The target, a bacterial FadR family transcriptional regulator, has this sequence: MLETLRKSPEEPSTRVKSDSDSQAIYQSLRGSIVEGRLRSGTRLPTERALASRFGAARNTVRKTMNLLVSEGLIIRHVGRGTFVARDVAKAAETAVEIPEFSLGELLEARLMFEPMLAELVAERASDADLAGLSAYLEALRNATTWTEFKEAKYAMHLAIVRASRNSFLISMFEAIIASRRKSGWGRPGSHALPISAVREVAARDNAAIVEALRSRDAVAAREAIRSYLLRTLMSVSDS

The starting design, a minibinder of 73 residues, has this one: SDDDGAFSREELRVIVEQMVLYLALLFSNDRESKREIIRYIREQLREARRKGNRAFVAWLEKNLRIVEDQKVR

Predicted complex (target, then binder):
């Protein structure tokens, strides 16, 4: 399943070419709504008028409008027309502009880069940085809810990234973690295993990482980080 | 700012490409690698400004400043 998601077409020549006009219209309308050029409650032109404006087939515009309705950015009122939604900011947070990357694709990218953090941390972390990792590991072990567990897990990961003392990498991972936090760490309550089982495995994996980093053993740390990520990739509970 | 932390697939590809180019800069530590990542971020800034993605623009501007301030040998 995860391997199939890796083949999701981000730049397939055929799919991109066949969908490029529809994608451009979608992005133009969505941008106008999200950026406020079309205010909340504004009545939209008809599908015919939009087709004329974009120089597109009416069916293409209809597909775009249906997508915007499904995302909650516009609302159809029977007999009264189509309107920009009242809470565009909230709808835009839940809406998908284009297919999101898969969890598998994210984890594969992390496998390329996160083990290399071991080298930077071994070289640049202060002793205080490394000693401080124990508190994050303890917070992970003591988490009792899925929210607490995921917060502790990502707080520990961010602490490791910050110990690298590299502002650019810190900026990259802060953005990824903030995105995950705002999405509520995926859907709550859709976990295949009990929290105690998931927490035990994660605590073991992260303890191996912390131990290797505190010894400044970059090879052991790289292998521990890679092993953790590979185990996470094989799990359906970490969405 | 953490105004909107959710990025599209295209924006996440930009994140990954910045990481690739930055790792190249980090290991080579030379002016050519620094110019390469700066050029890339400026290209992405132009595109993000055209699309009006304010959060992404702000984040790319922050990253550009970090790289511009980094000394190389």
């Amino acid at each position: 399943m995860l391997e199939t998601l890796r083949k999701s077409p981000e730049e397939p020549s055929t799919r991109v070419k066949s969908d490029s006009d529809s994608q451009a219209i979608y992005q133009s309308l969505r941008g106008s709504i999200v950026e406020g050029r079309l205010r909340s409650g504004t009545r939209l032109p008809t599908e015919r008028a939009l087709a004329s404006r974009f120089g597109a087939a009416r069916n293409t515009v209809r597909k775009t409008m249906n997508l915007l309705v499904s995302e909650g950015l516009i609302i159809r009122h029977v007999g009264r027309g189509t309107f920009v939604a009242r809470d565009v900011a909230k709808a835009a947070e839940t809406a998908v502009e284009i297919p999101e990357f898969s969890l598998g694709e994210l984890l594969e990218a992390r496998l390329m880069f996160e083990p290399m953090l071991a080298e930077l941390v071994a070289e640049r972390a202060s002793d205080a940085d490394l000693a401080g990792l124990s508190a994050y590991l303890e917070a992970l072990r003591n988490a009792t809810t899925w929210t607490e567990f995921k917060e502790a897990k990502y707080a520990m990961h961010l602490a490791i990234v910050r110990a690298s003392r590299n502002s650019f990498l810190i900026s990259m991972f802060e953005a990824i973690i903030a995105s995950r936090r705002k999405s509520g760490w995926g859907r709550p309550g859709s976990h295949a295993l009990p929290i105690s089982a998931v927490r035990e495995v994660a605590a073991r994996d992260n303890a191996a990482i912390v131990e290797a980093l505190r010894s400044r053993d970059a090879v052991a740390a790289r292998e521990a980080i890679r092993s953790y990520l590979l185990r996470t990739l094989m799990s359906v509970s970490d969405s | 700012s953490d105004d909107d932390g959710a990025f599209s697939r295209e924006e996440l590809r930009v994140i990954v490409e910045q990481m690739v180019l930055y790792l190249a800069l980090l290991f080579s530590n030379d002016r050519e690698s620094k110019r390469e990542i700066i050029r890339y971020i400026r290209e992405q800034l132009r595109e993000a400004r055209r699309k009006g993605n304010r959060a992404f623009v702000a984040w790319l501007e922050k990253n550009l400043r970090i790289v511009e301030d980094q000394k190389v040998r």

The structures and effects described here all come from computer prediction, and none is measured.

The site is a largely hydrophobic, helical surface on the target, running from N166 to S179, with F113 and M116 alongside. The binder's first helix lays I15, Q18, M19, Y22, L23 and F27 against it. I37 comes in from the second helix, W59, N63, I66 and V67 from the third, and F7 from the N-terminal loop. Binder Y22 hydrogen bonds to target N166, and binder W59 and N63 to target S171. Substitutions always refer to the binder, and each mutant is made from, and compared with, the best design so far.

D3E+Q18P is predicted to bind worse than the starting design. Loop residue D3 has no lasting contact with the target, whereas Q18, in the first helix, rests against target F168 and M172. The mutant cannot be placed reliably on the target. Proline lacks a backbone NH and disrupts helices, which makes Q18P the likelier cause, though the two substitutions are not separated.

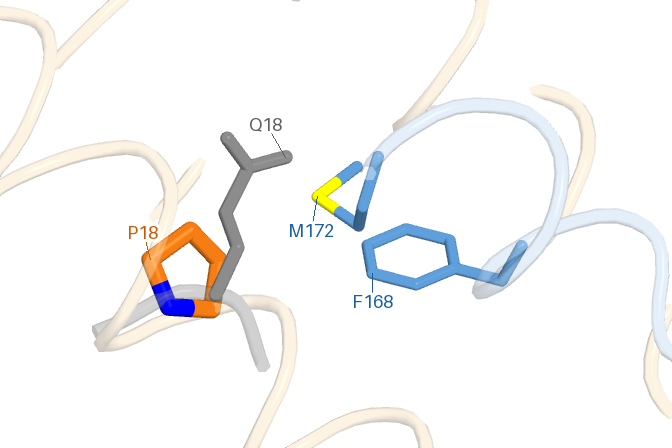
Q18P overlaid on the earlier pose near target F168 and M172, with the old side chain gray, the new one orange and target residues blue. Throughout, dashed lines are the polar contacts of just the one model drawn; the description keeps to bonds found in a majority of the models.

For Q18L+K62E+V67P, predicted affinity is lower. Leucine should suit the nonpolar neighbors of position 18, but it comes with two changes in the third helix. K62 grazes target S171 and E174, so a glutamate there may face a like charge, and proline replaces a valine that touches target F168. With no dependable pose and several plausible causes, this mutant says little about leucine itself.

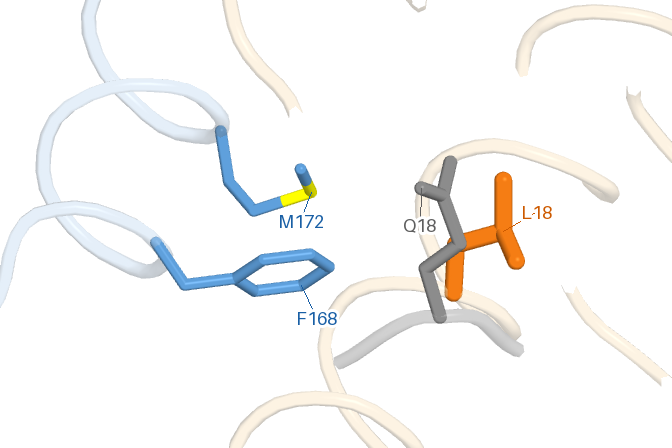
Q18L laid onto the earlier pose, with target F168 and M172.

A6E+M19K is expected to be a weaker binder. A6, in the loop, only brushes target S179, but M19 sits among target F113, M172 and F173. No clear binding mode emerges. Burying a lysine's charge among these nonpolar side chains is probably costly, although A6E may also contribute.

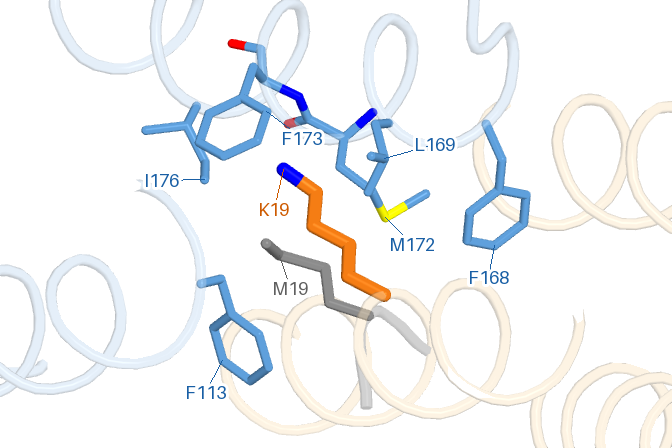
M19K laid onto the earlier pose, with target residues including F113, M172 and F173.

R9H+W59N is predicted to be harmful. R9, in the first helix, makes only glancing contact with the target stretch from I98 to S102. W59 does much more, hydrogen bonding to S171 and covering M172 and A175. Asparagine can form hydrogen bonds but has neither the reach nor the broad face of tryptophan, which may be why the mutant's placement becomes uncertain.

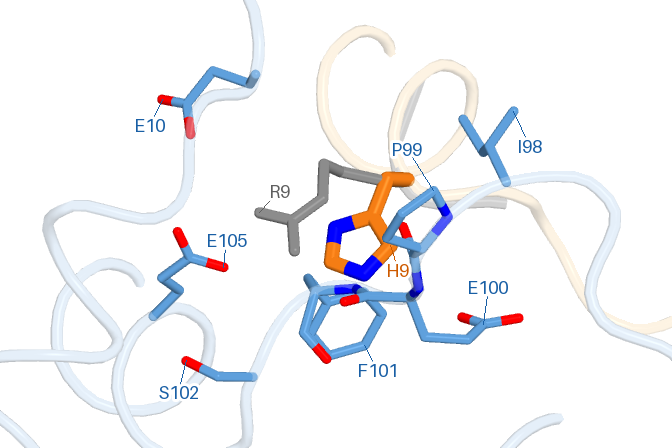
R9H laid onto the earlier pose, with target residues including I98 to S102.

L26K+K62L+N63W is predicted to bind worse. L26 has no consistent target contact and K62 is peripheral, while N63 lies against target F168 and hydrogen bonds to S171. Tryptophan may be too bulky to take over that role. The complex is poorly defined, however, and any of the three substitutions could be responsible.

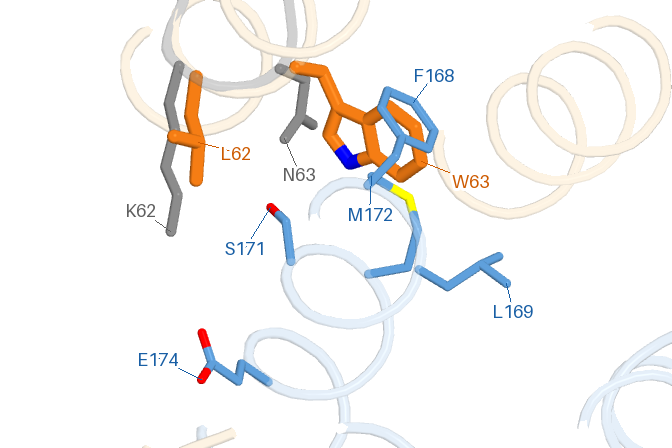
N63W and K62L laid onto the earlier pose, with target F168, S171, M172 and E174.

With R9P, predicted affinity is much higher. Where arginine only skims the target's I98 to S102 stretch, proline settles against E100, and the binder shifts its pose. Position 9 lies at the beginning of the first helix, where proline needs no backbone NH for a helical hydrogen bond and can stiffen the chain. That rigidity may help seat this end of the binder, since one contact alone hardly explains so large a gain. R9P is carried forward.

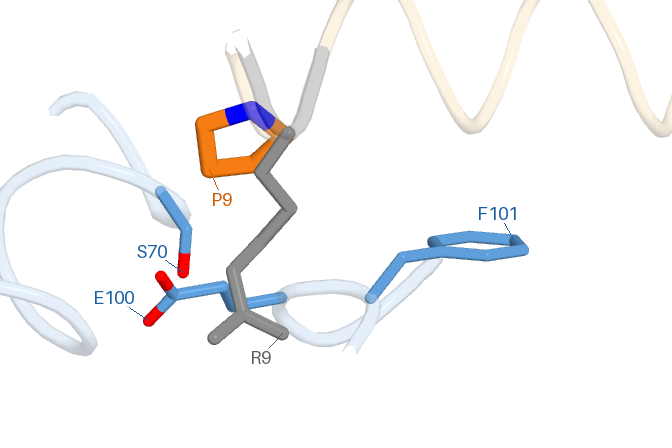
R9P near target E100 and F101, with the old binder laid onto the new pose.

Y22F+K71R is expected to be a much weaker binder. K71 is a loop residue with no regular target contact. Y22 lies against target N166, F168 and L169 and hydrogen bonds to N166. Phenylalanine keeps the ring but drops the hydroxyl, and the mutant has no reliable pose. The hydrogen bond therefore looks important, with the caveat that K71R is also present.

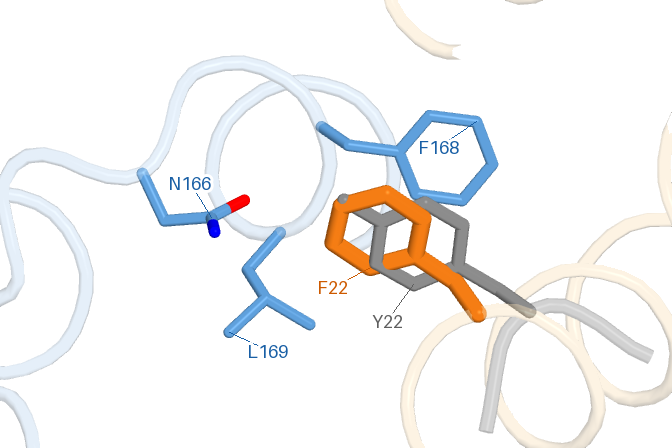
Y22F with target N166, F168 and L169.

F7Y+R13Q is predicted to be very harmful. In the best design so far, F7 touches target A175 and S179 and makes a backbone hydrogen bond to S179, while R13 leans on target I98 and F101. Tyrosine adds a polar group to the ring, and glutamine offers a shorter, uncharged side chain. Either could explain why the binder no longer finds a definite position.

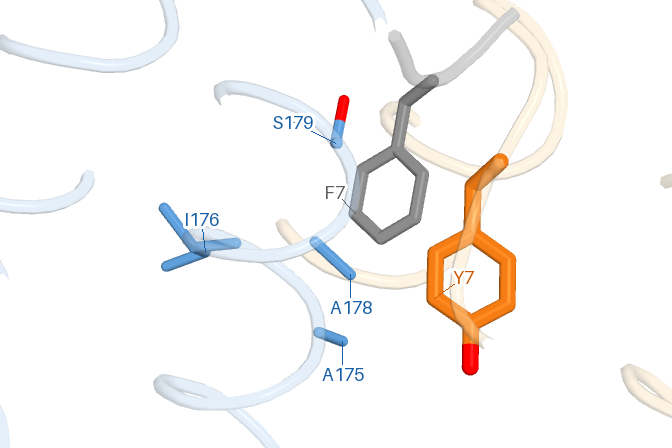
F7Y with target A175, I176, A178 and S179.

N63F is predicted to bind far worse. Phenylalanine might seem a good partner for target F168, but it cannot replace the asparagine's hydrogen bond to S171 and it needs more room. No trustworthy pose remains. This single substitution, consistent with the earlier mutant containing N63W, suggests that the position favors a small polar side chain over an aromatic one.

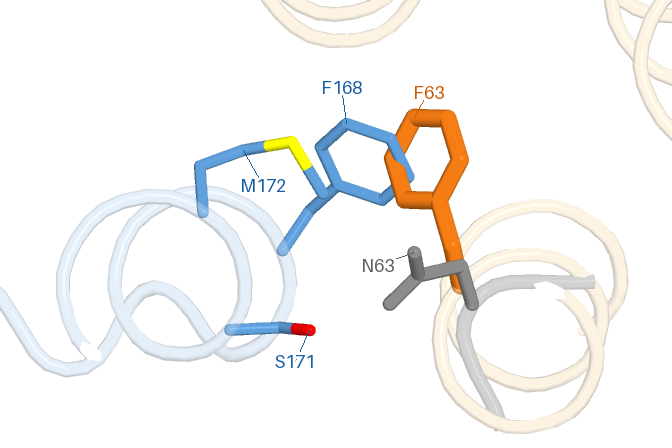
N63F laid onto the earlier pose, with target F168, S171 and M172.

I41V gives a much lower predicted affinity. I41, in the second helix, just reaches target F168, and valine, one carbon smaller, has no persistent target contact. The pose shifts, binder A6 gains target K182, and binder L12 loses target L106. These small changes do not readily explain the size of the drop. Perhaps isoleucine's shape helps hold the binder's helices in position.

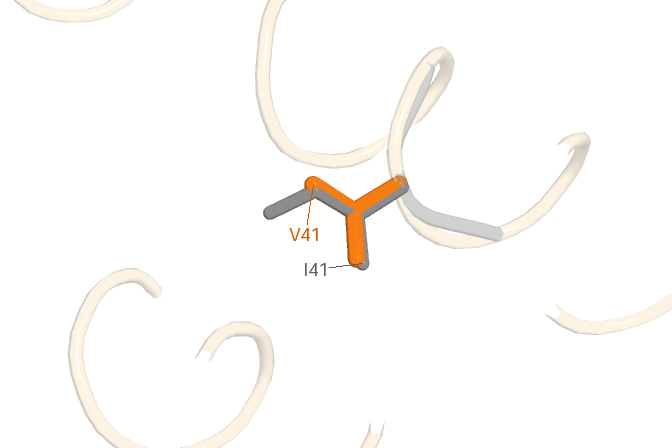
I41V with the old binder laid onto the new pose and no target residue close enough to be drawn.

I15G+L23M is expected to be a far weaker binder. Both positions are on the first helix, I15 against target I176 and L23 against F113 and M116. Methionine keeps the nonpolar character, whereas glycine removes a side chain altogether and tends to destabilize a helix. I15G is thus the stronger suspect for the unresolved pose, but L23M is not cleared.

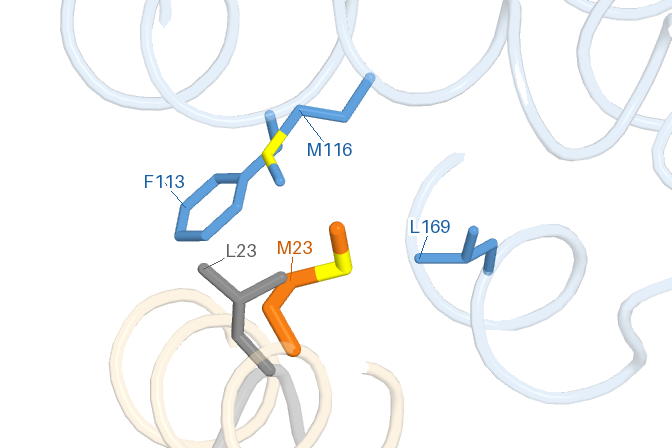
L23M with target F113, M116 and L169.

L23G+I37D+V67L is predicted to be highly harmful. Glycine removes the side chain that meets target F113 and M116. I37 and V67 both touch target F168, so aspartate brings a charge toward that ring and leucine changes the shape beside it. The mutant cannot be positioned with any certainty, and the damage cannot be assigned to one substitution.

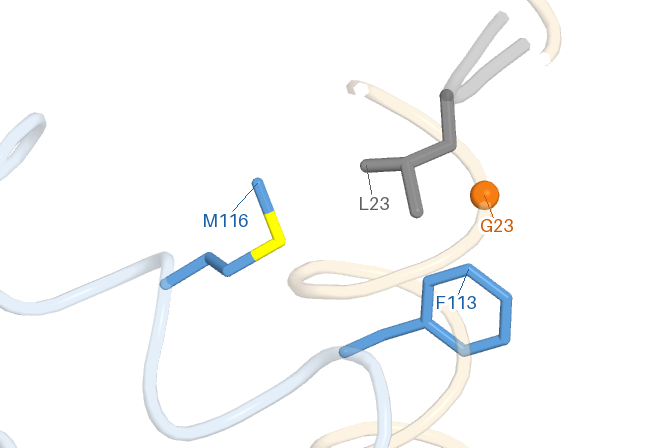
L23G laid onto the earlier pose, with target F113 and M116.

S8G+Q18M is predicted to bind better. Loop position 8 stays out of regular contact with the target, and M18 meets the same F168 and M172 as glutamine does. The pose shifts: binder A6 gains target A178 and K182, and L12 trades L106 for I176, while F7 loses its packing against S179 and K62 loses a salt bridge to E174. A flexible, nonpolar methionine plausibly suits its neighbors better than an amide, and glycine may let the loop adjust. The credit belongs to the pair, and both join R9P in the best design so far.

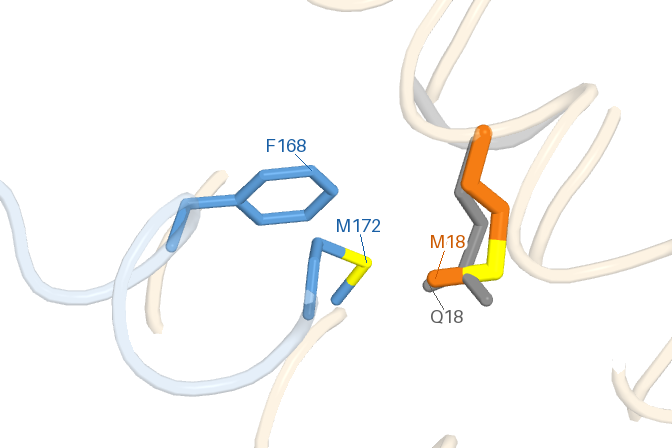
Q18M with target F168 and M172.

D2L+D4G+M19L is expected to be a stronger binder. D2 has no stable target contact, but L2 lies against target E174 and A175. Position 4 stays marginal, with glycine brushing A178, S179 and K182. L19 keeps methionine's contacts with F113, M172 and F173, though not I176. Elsewhere, binder V20 gains F113, and A6 loses A178 and K182. The gain could come from the new nonpolar contact, from removing two negative charges near E174, or from leucine's fit at 19. All three substitutions are carried forward.

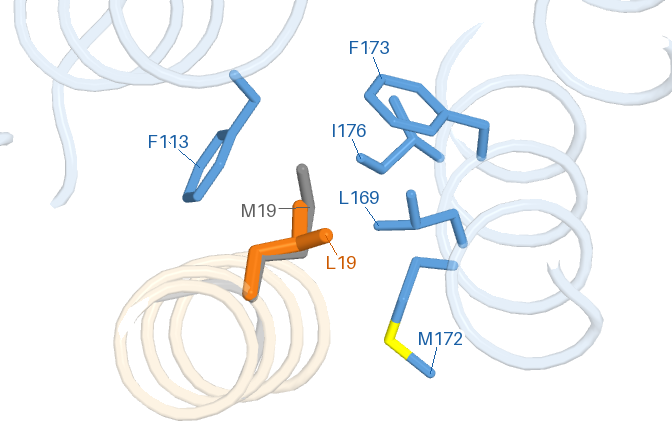
M19L with target F113, M172, F173 and I176, the old binder laid onto the new pose.

L19A has a far lower predicted affinity. Alanine is nonpolar and favors helices, but its methyl group is unlikely to fill the space among target F113, M172 and F173, and the pose becomes unreliable. Since methionine and leucine both work in the models, side chain size appears to matter here.

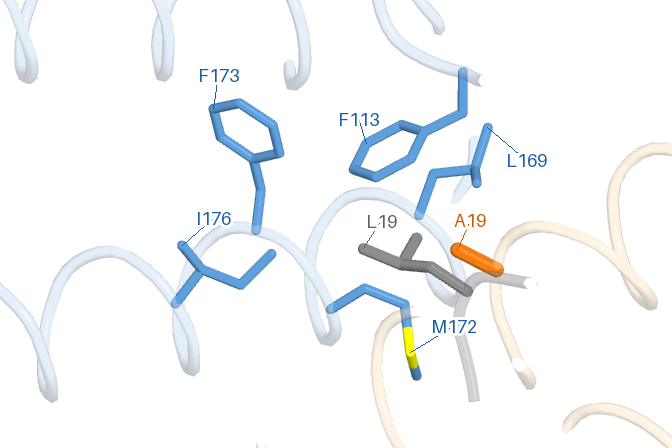
L19A with target residues including F113, M172 and F173.

Y22Q+L23D is predicted to bind much worse. Glutamine could in principle hydrogen bond to target N166, but it lacks the ring that tyrosine sets against F168 and L169. Aspartate puts a charge where L23 touches F113. No convincing complex forms, and either substitution could account for that.

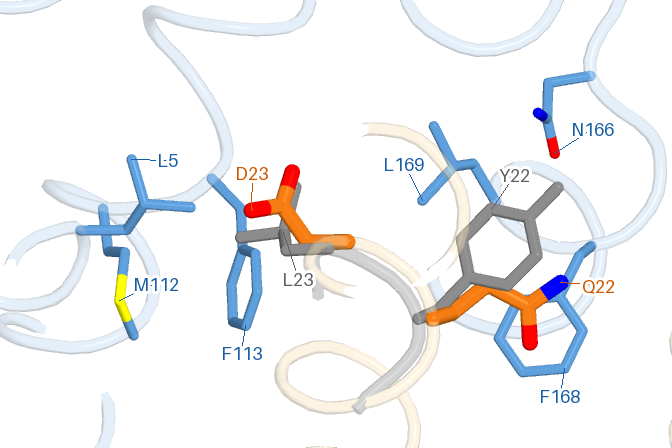
Y22Q and L23D laid onto the earlier pose, with target residues including F113, N166, F168 and L169.

L19R is predicted to be severely harmful. Arginine has the length that alanine lacks, but it carries a charge into the space that leucine fills among target F113, M172 and F173. The binder again has no well-defined placement. Together with L19A and the mutant containing M19K, this points to a need for both bulk and hydrophobicity.

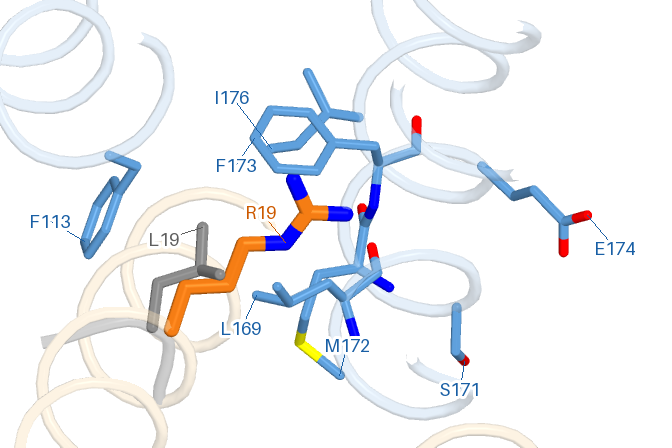
L19R laid onto the earlier pose, with target residues including F113, M172 and F173.

F7L+I41L is expected to be a much weaker binder. L7 still touches target A175 and S179 but lacks the backbone hydrogen bond that F7 makes to S179, and L41 loses the faint contact with F168. Binder L2 also comes away from target E174 and A175, and L12 from I176. The N-terminal region seems to loosen its hold, but because I41V alone is predicted to be so damaging, F7L cannot simply be given the blame.

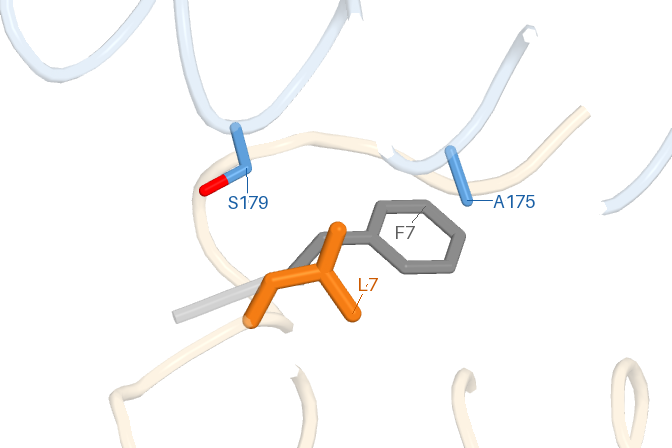
F7L with target A175 and S179.

The best design overall is D2L+D4G+S8G+R9P+Q18M+M19L, which has a confidently modelled interface and is predicted to bind far better than the starting design.

Its sequence is: SLDGGAFGPEELRVIVEMLVLYLALLFSNDRESKREIIRYIREQLREARRKGNRAFVAWLEKNLRIVEDQKVR

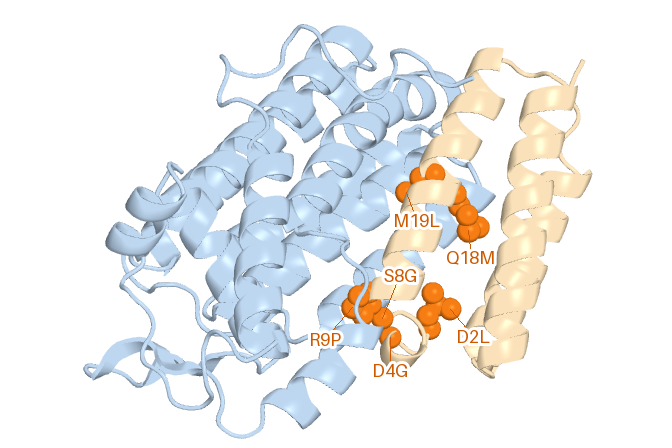
The whole final complex, with the target pale blue, the binder pale orange and the side chains that differ from the start as orange spheres.

For this target, the predictions favor a nonpolar helical face with a few well-placed hydrogen bonds. Binder position 19 needs a sizeable hydrophobic side chain, leucine or methionine, to fill the space among target F113, M172 and F173. Around it, V20 and L23 cover F113, L12 and I15 cover I176, and R13 and V16 reach F101. Target F168 is enclosed by binder M18, Y22, I37, N63, I66 and V67. The hydrogen bonds worth keeping run from Y22 to target N166 and from W59 and N63 to target S171, with the clearest evidence for asparagine at 63.

At the edge of the site, the models strongly favor proline at binder position 9. They also support keeping F7 against target A175 and S179 and I41 in the second helix, while L2, G4 and G8 have support only in combination with other substitutions. The changes they disfavor most clearly are a tiny or charged side chain at 19, an aromatic one at 63 and valine at 41. Mutants that put proline or glycine within the contacting helices, or aspartate beside the target's phenylalanines, are also predicted to bind worse, although each carries other substitutions too.